The target was a PqqD family protein from unclassified Acidobacteriota.

Target sequence: MSAPAPVFWQKNPALAWREIDGETIIISPNDSVMHELNDTGSFLWKNIDGRKSAAELAELLVENYEVTPDIALSDTQALLEEMASRKLLVTVPATLGVSP

Starting nanobody, numbered sequentially along its chain: QVQLVESGGGLVQAGGSLRLSCAASGLIFRIYAMAWFRRAPGKEREFVAAIEGYGGGTYYADSVKGRFTISRDHAKNTVSLQMNSLRPEDTAVYYCAAREFFSYFKEFEEKLYDYWGQGTRVTVSA

This is the structural model for those sequences.
């Protein structure tokens, strides 16, 4: 079986969000509800730029926090799926989001 | 399972300080956050403070910001709440709670916490 093409993640361009003192506040486009990200959520949010896969984002957690690679990957995949389900993120095709 | 045991409650005069402790035991390796909640007489249990499992990030209810400090001692598997400048409205039973699931949002609702201690009473007299 062949692996599927990698998926990169980007913030939904329609979002209103702001960083205050290292913390991220997101206003949901559908209901105008304010969401406060915690410390690790804000860290990952800052690094979601359309050029990173789930695995690459998980590597950033391992580099910056005391967490094992397996846990970091599982947690990052769960984050990306949850944020996508809330319309906070979209995916980009690998050919468009690949960084040199 | 995880067991949580609070200690350190008592009677203190307004303006005073008190330190609560919560000892965690059992299968604690997957706990992503520990928190303190409180229940004042006749009220629903409300969020006080939380500390996240990795990174050690903390956050507080607005009513306690600047007065309360949550901290964690990983070697002893304990979480502490240092309560300064206490007010009579801080009178409550204080509960330690733990959350297994990972979250990237600040989580203030008690339904999101999986394990609970039995509580320790704090009374602040005028």
């Amino acid at each position: 079986m062949s692996a599927p093409a990698p998926v990169f993640w980007q913030k939904n361009p329609a979002l209103a969000w702001r960083e205050i003192d290292g913390e991220t506040i997101i206003i949901s486009p559908n209901d105008s509800v304010m969401h406060e990200l915690n410390d690790t959520g804000s860290f990952l949010w800052k690094n979601i730029d359309g050029r990173k896969s789930a695995a690459e984002l998980a590597e950033l957690l391992v580099e910056n926090y005391e967490v094992t690679p397996d846990i970091a990957l599982s947690d990052t995949q769960a984050l990306l799926e949850e944020m996508a389900s809330r319309k906070l993120l979209v995916t980009v095709p690998a050919t468009l989001g690949v960084s040199p | 399972q995880v067991q949580l045991v609070e200690s350190g409650g008592g009677l203190v005069q307004a303006g005073g300080s008190l330190r609560l402790s919560c000892a965690a035991s059992g299968l604690i390796f997957r706990i992503y956050a520990m928190a303190w909640f409180r229940r004042a007489p006749g009220k629903e249990r409300e969020f006080v403070a939380a500390i996240e499992g990795y990174g050690g990030g903390t956050y507080y209810a607005d009513s306690v910001k600047g007065r309360f400090t949550i901290s964690r001692d990983h070697a002893k598997n304990t979480v502490s709440l240092q309560m300064n400048s206490l007010r009579p409205e801080d009178t409550a039973v204080y509960y330690c709670a733990a959350r297994e699931f990972f979250s990237y949002f600040k989580e203030f609702e008690e339904k999101l916490y999986d394990y609970w201690g039995q509580g320790t009473r704090v009374t602040v007299s005028a």

Every structure and effect on binding described here was computed, not measured in an experiment.

The first mutant carried Y54I in CDR2, where the tyrosine lay against target L61, Y65 and V67 and hydrogen-bonded to D75. It scored far below the starting design, which remained the current lead. No reliable pose emerged, so the loss of the ring and its hydrogen bond was only a possible explanation in this background.

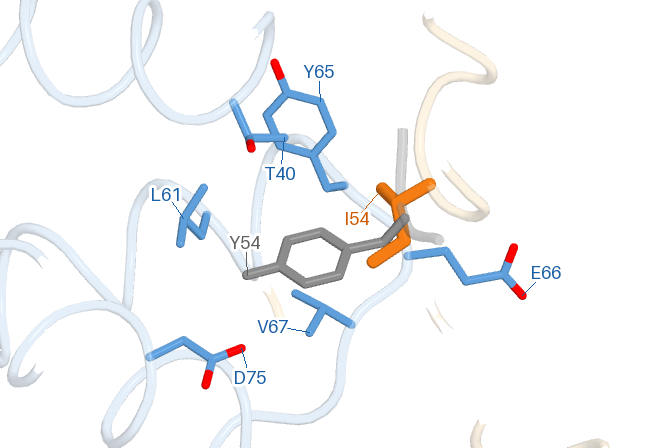
Y54I near target L61, Y65, V67 and D75, with the old side chain gray, the new one orange and target residues blue. Here and below, any dashes link polar atoms that lie close in one sampled model; some don't hold up in repeat predictions, and the text doesn't count them.

The next mutant combined A33S, Y54R and Y104F. Binder A33 had no steady partner, Y54 held the contacts just described, and Y104 in CDR3 paired its backbone with that of target N38 while resting on T40, G41, L44 and L79. The combination was predicted to impair binding and was dropped. The complex could not be modelled with confidence, and no single swap could be blamed.

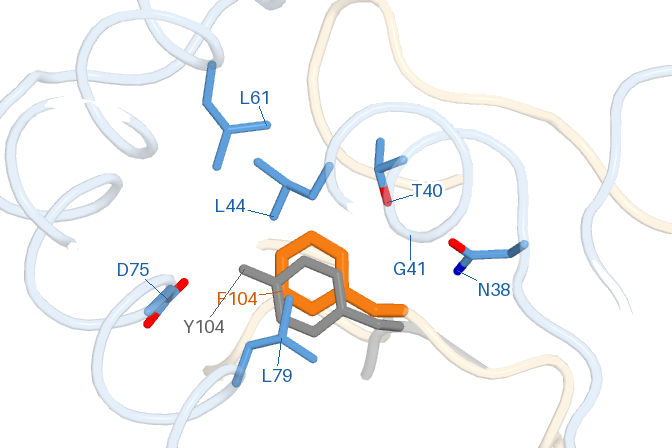
Y104F among target N38, T40, G41, L44 and L79.

Y32R, G55R and F102P changed all three CDRs at once. Binder Y32 and F102 both touched target D75, the tyrosine also through a hydrogen bond, while G55 grazed target Y65. This mutant was expected to be a much stronger binder and became the current lead. R32 formed a salt bridge with target D75, R55 bridged to target D39 and hydrogen-bonded to Y65, and P102 sat against target D75 and A78. Binder Y59 also engaged target E23, N38 and D39. Matching positive charges to an acidic surface probably helped, and proline may have stiffened CDR3.

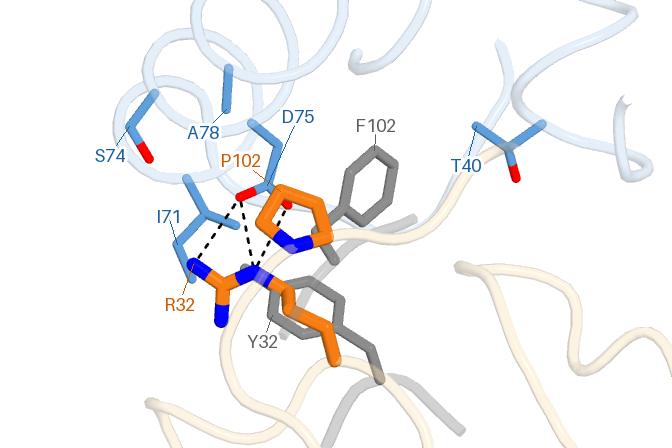
Y32R and F102P beside target D75 and A78.

A33S, R55G, E100V and Y104F followed. Binder A33 and E100 had no lasting contacts, R55 held target D39 and Y65, and Y104 met target N38, T40, G41, D75 and L79. The set was computed to be favorable, and all four swaps were carried forward. F104 kept the backbone pairing and touched target L44 instead of D75, which binder Y54 now leaned on. Phenylalanine may have suited this leucine-lined patch, though its share was not isolated. The salt bridge from R55 was evidently dispensable here.

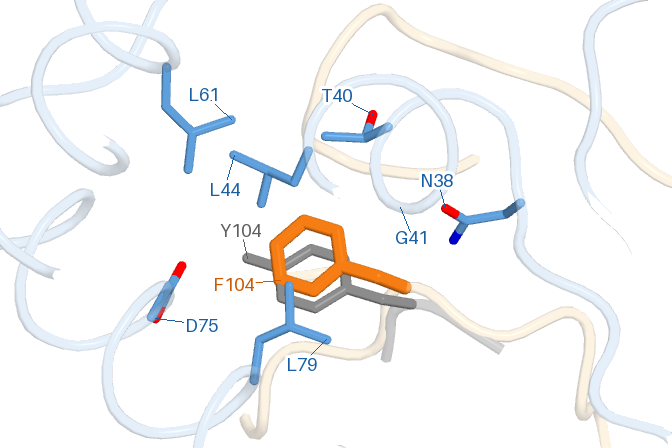
Y104F with target T40, G41, L44, D75 and L79.

Another mutant joined E52S, Y54D, S103T and F104V. Binder E52 brushed target N38, to which S103 and F104 made backbone hydrogen bonds. Y54 covered target T40, L61, Y65, V67 and D75, and the F104 ring covered target T40, G41, L44 and L79. The swaps were predicted to impair binding severely and were discarded. S52 and D54 found no steady partners, T103 reached target E82, and V104 traded target T40 and L44 for L37 and M83. Removing two rings, and placing an acid near target D75, probably outweighed the new contacts.

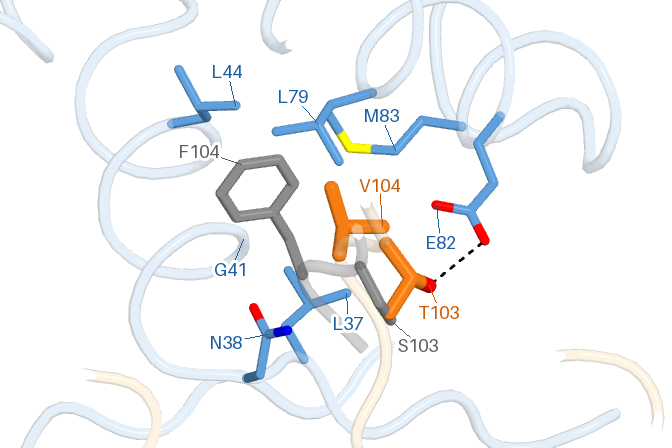
F104V and S103T near target L37, N38, L79, E82 and M83.

Y59R replaced a CDR2 tyrosine that touched target N38 and hydrogen-bonded to E23 and the backbone of D39. It scored below the current lead. The arginine only skimmed target N38 and D39 and formed no salt bridge, suggesting that nearby acids were of little use to a positive charge without suitable geometry.

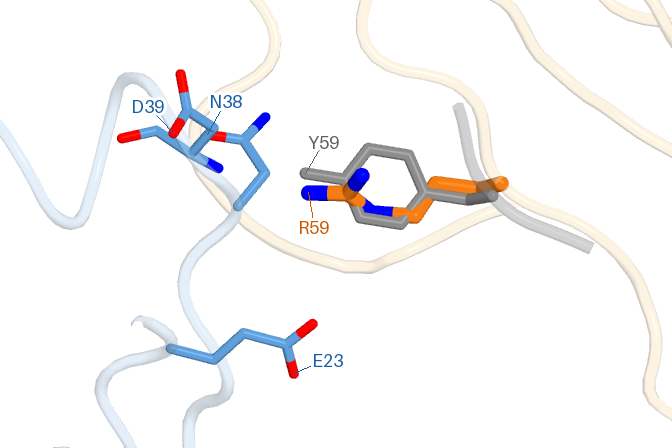
Y59R beside target E23, N38 and D39.

E52N, Y59T, S103T and F104S all altered binder residues bordering target N38. Y59 also held target E23 and D39, and F104 lay on the target's L44 and L79 patch. The mutant was expected to be a weaker binder and was set aside. N52 gained a hydrogen bond to target T40, and T103 and S104 to target E82, but T59 lost its grip and S104 left the leucines. Added polar contacts apparently did not repay the lost aromatic packing.

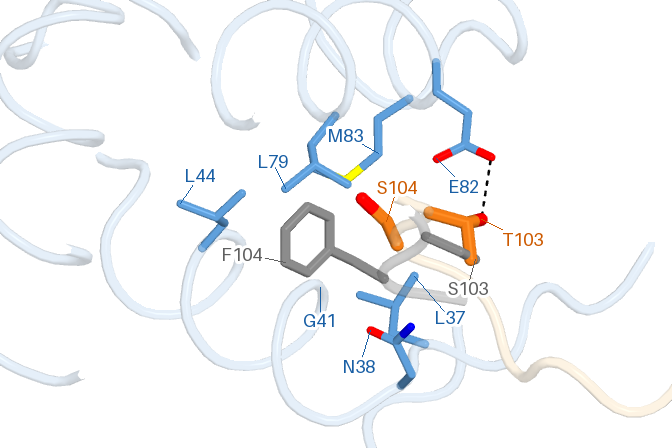
F104S and S103T with target N38, L44, L79, E82 and M83.

Y54I was then tried on the current lead, where the tyrosine touched target T40, L61, Y65 and V67 and hydrogen-bonded to D75. The swap was predicted to improve binding and was kept. I54 nestled against target T40, Y65 and V67, and binder P102 picked up target A78. The same swap had been strongly unfavorable in the starting design. Perhaps binder R32, now paired with target D75, had made the tyrosine's hydrogen bond unnecessary, although other positions had changed too.

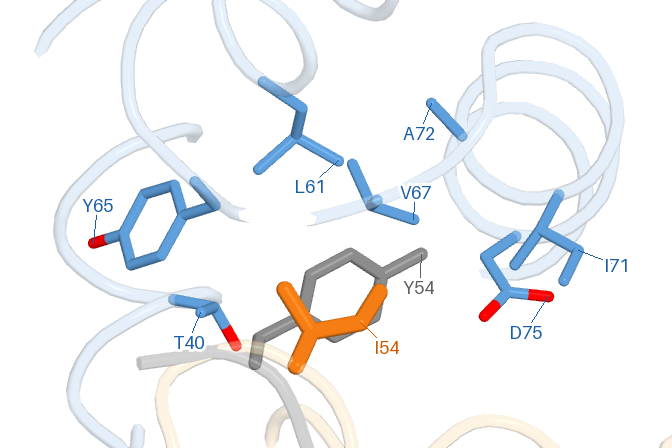
Y54I among target T40, L61, Y65, V67 and D75.

K106Y changed a CDR3 lysine that formed a salt bridge with target E23, paired backbones with E36 and lay along L37 and N38. The mutant scored far below the current lead. Tyrosine still touched target E36, L37 and N38, but both the salt bridge and the backbone bond were gone. Packing alone seemed insufficient at this strand.

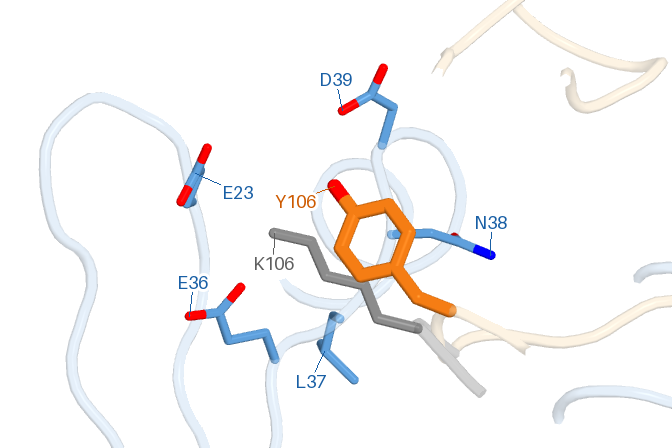
K106Y near target E23, E36, L37 and N38.

Y59R, F104S, F105R and E107G came together. Binder Y59 held target E23, N38 and D39, and F104 occupied the leucine patch. F105 rested on target H35, L37, E82, R86 and L88, and E107 made a salt bridge with target R86. The set was computed to be highly unfavorable and was rejected. There was no trustworthy pose to inspect, but removing three interface rings was a plausible cause.

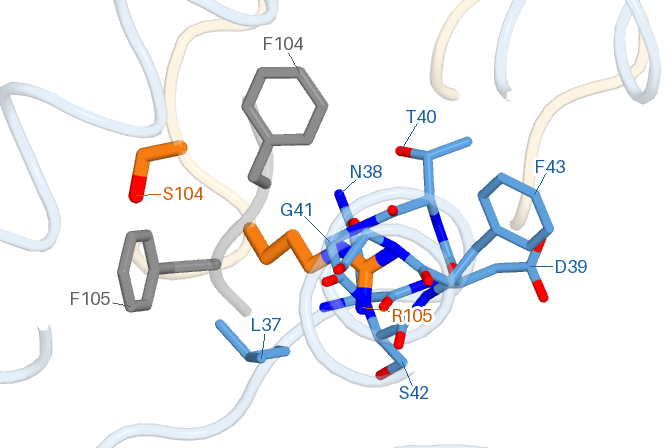
F105R and F104S, laid onto the earlier design's pose, near target L37, N38, T40, G41 and L44.

In the mutant with R32W, E52D and E110D, the outgoing arginine had been paired with target D75, while E52 grazed target N38 and E110 had no steady contact. The swaps were predicted to impair binding and were not retained. W32 lay on target T40 and D75, D52 touched target N38, and binder R30 took over the salt bridge to D75. That substitute may not have made up for the loss of R32 and the reduced packing of binder F104 and F105.

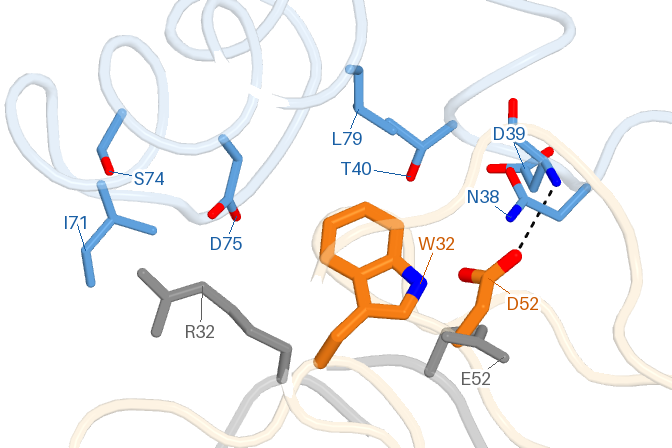
R32W and E52D with target N38, T40 and D75.

R32Y restored the original CDR1 tyrosine in place of the arginine bridging to target D75. The result was expected to be a much weaker binder. Y32 made only glancing contact with target N38, T40 and D75, and binder F104 lost touch with T40. This lone swap supported the inference that the charge pair was important to the current lead.

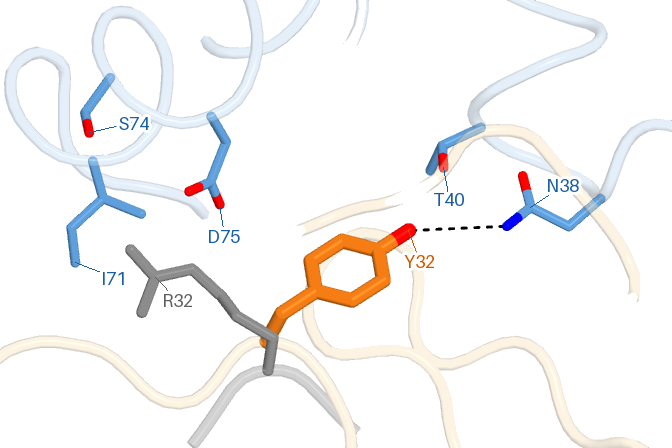
R32Y beside target N38, T40 and D75.

R30S, F101R, F108Y and E109P altered four binder residues, of which only F101 steadily touched the target, at A78. Predicted binding was essentially unchanged, and the current lead stayed. None of the new residues made a lasting contact, while binder F105 gained target L79. These positions seemed peripheral, though opposing effects could have cancelled.

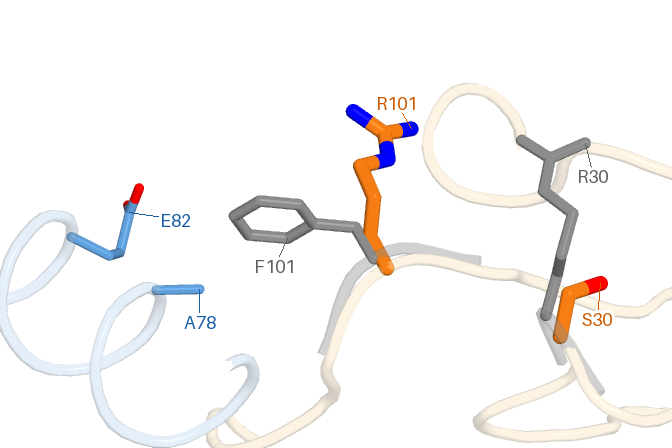
F101R and R30S, shown with target A78 and E82.

F108Y was also made alone, at a CDR3 position with no steady target partner. It scored below the current lead. The tyrosine hydrogen-bonded to target E36, and binder E52 gained target N38 and D39, but binder Y59 lost its contacts with those two and I54 lost target T40. The new bond may have come at the price of a poorer CDR2 fit.

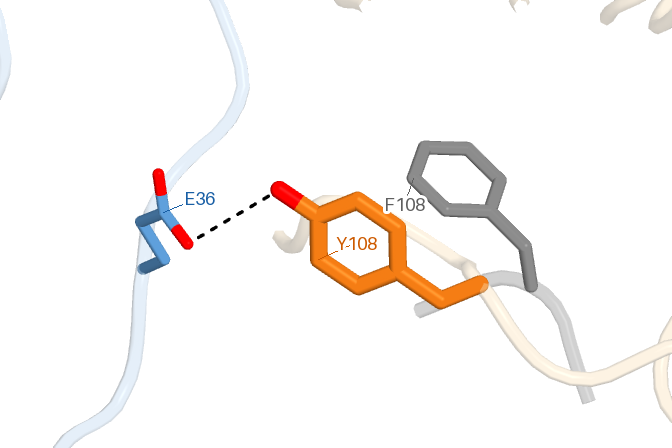
F108Y next to target E36.

R32L, S103Y, F104M and F105K replaced the binder's salt-bridge partner for target D75, a serine with a backbone hydrogen bond to target N38, and two rings covering largely hydrophobic surface. Together they were computed to be strongly unfavorable. The model gave no dependable placement, so the damage could not be traced, although losing the charge pair and both rings was probably costly.

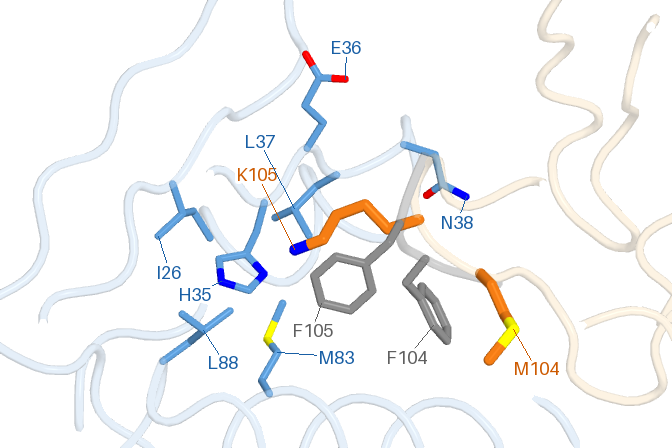
F105K and F104M, laid onto the earlier design's pose, near target H35, L37, N38, M83 and L88.

G55Y, S103N and F104I were tested as a group. Binder G55 scarcely reached target Y65, S103 bonded to target N38, and F104 spanned target T40, G41, L44, D75 and L79. The mutant scored far below the current lead. Y55 took up the contacts once made by binder Y54, while I54 lost target T40 and Y65. The backbone bonds to target N38 survived, but I104 gave up target T40, L44 and D75 and gained M83. Crowding in CDR2 and a poorer fit at 104 were both possible causes.

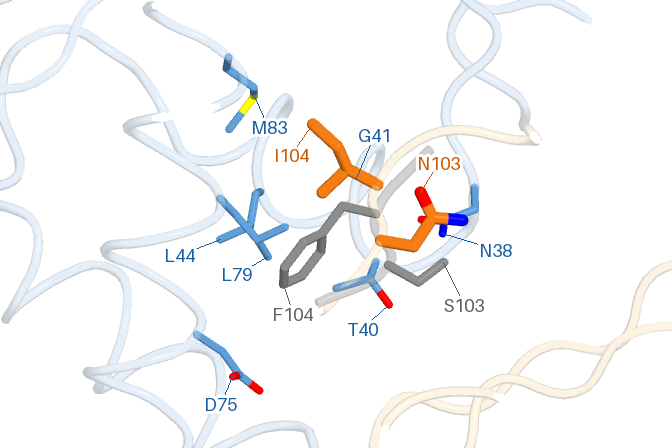
F104I and S103N among target N38, T40, L44, L79 and M83.

K106S shortened the side chain that bridged to target E23 and ran along E36, L37 and N38. It was predicted to impair binding greatly. Serine kept the backbone bond and packing with target E36 but lost the other contacts, implying that backbone pairing could not stand in for lysine's reach and charge.

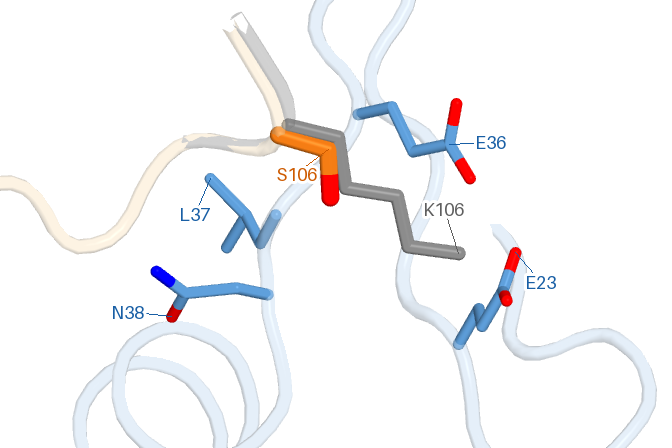
K106S with target E23, E36, L37 and N38.

K106N put a neutral amide in place of the same lysine, the partner of target E23 and E36. This mutant was expected to be a far weaker binder. N106 held no steady contact, the pose shifted, and binder I54 and F104 both slipped off target T40. All three replacements at 106 had lost the salt bridge, making it the likeliest shared reason.

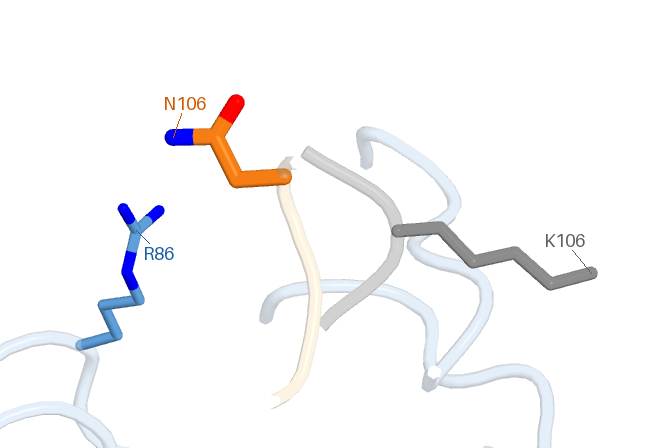
K106N, with the old binder laid onto the new pose and target R86 drawn.

The best design overall was the lead that emerged when Y54I was accepted. It carried Y32R, A33S, Y54I, E100V, F102P and Y104F, scored far above the starting nanobody and had a confidently predicted interface.

Final sequence: QVQLVESGGGLVQAGGSLRLSCAASGLIFRIRSMAWFRRAPGKEREFVAAIEGIGGGTYYADSVKGRFTISRDHAKNTVSLQMNSLRPEDTAVYYCAARVFPSFFKEFEEKLYDYWGQGTRVTVSA

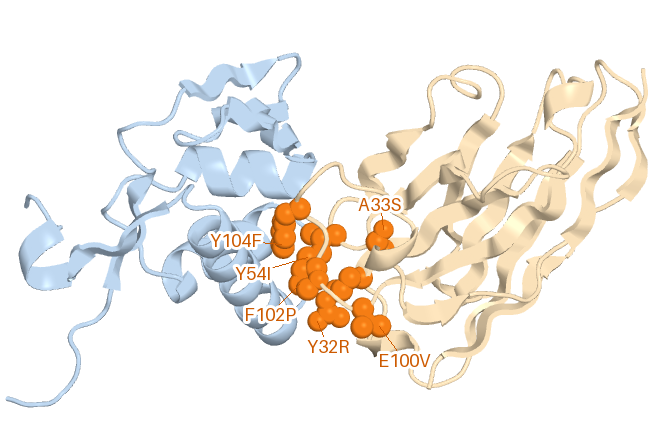
The final complex, with the target pale blue, the binder pale orange and side chains that differ from the start as orange spheres.

The predictions favored a binder with two well-placed positive charges, R32 against target D75 and K106 against target E23, and every replacement tried for either was unfavorable. CDR3 carried most of the interface, with backbone bonds from S103 and F104 to target N38 and from K106 to target E36. The preferred designs put rings at 104 and 105, over target L44 and L79 and over target L37 and L88 respectively, and proline at 102, although that evidence came only from combined swaps. In CDR2, the predictions favored tyrosine at 59 and a hydrophobic residue at 54 facing target Y65 and V67, with isoleucine preferred only in the later background containing R32.

They disfavored arginine at 59 and combinations that replaced the rings at 104 and 105 with small, aliphatic or charged side chains. Extra hydrogen bonds to target E36 or E82 brought no net predicted gain when established contacts were lost along the way.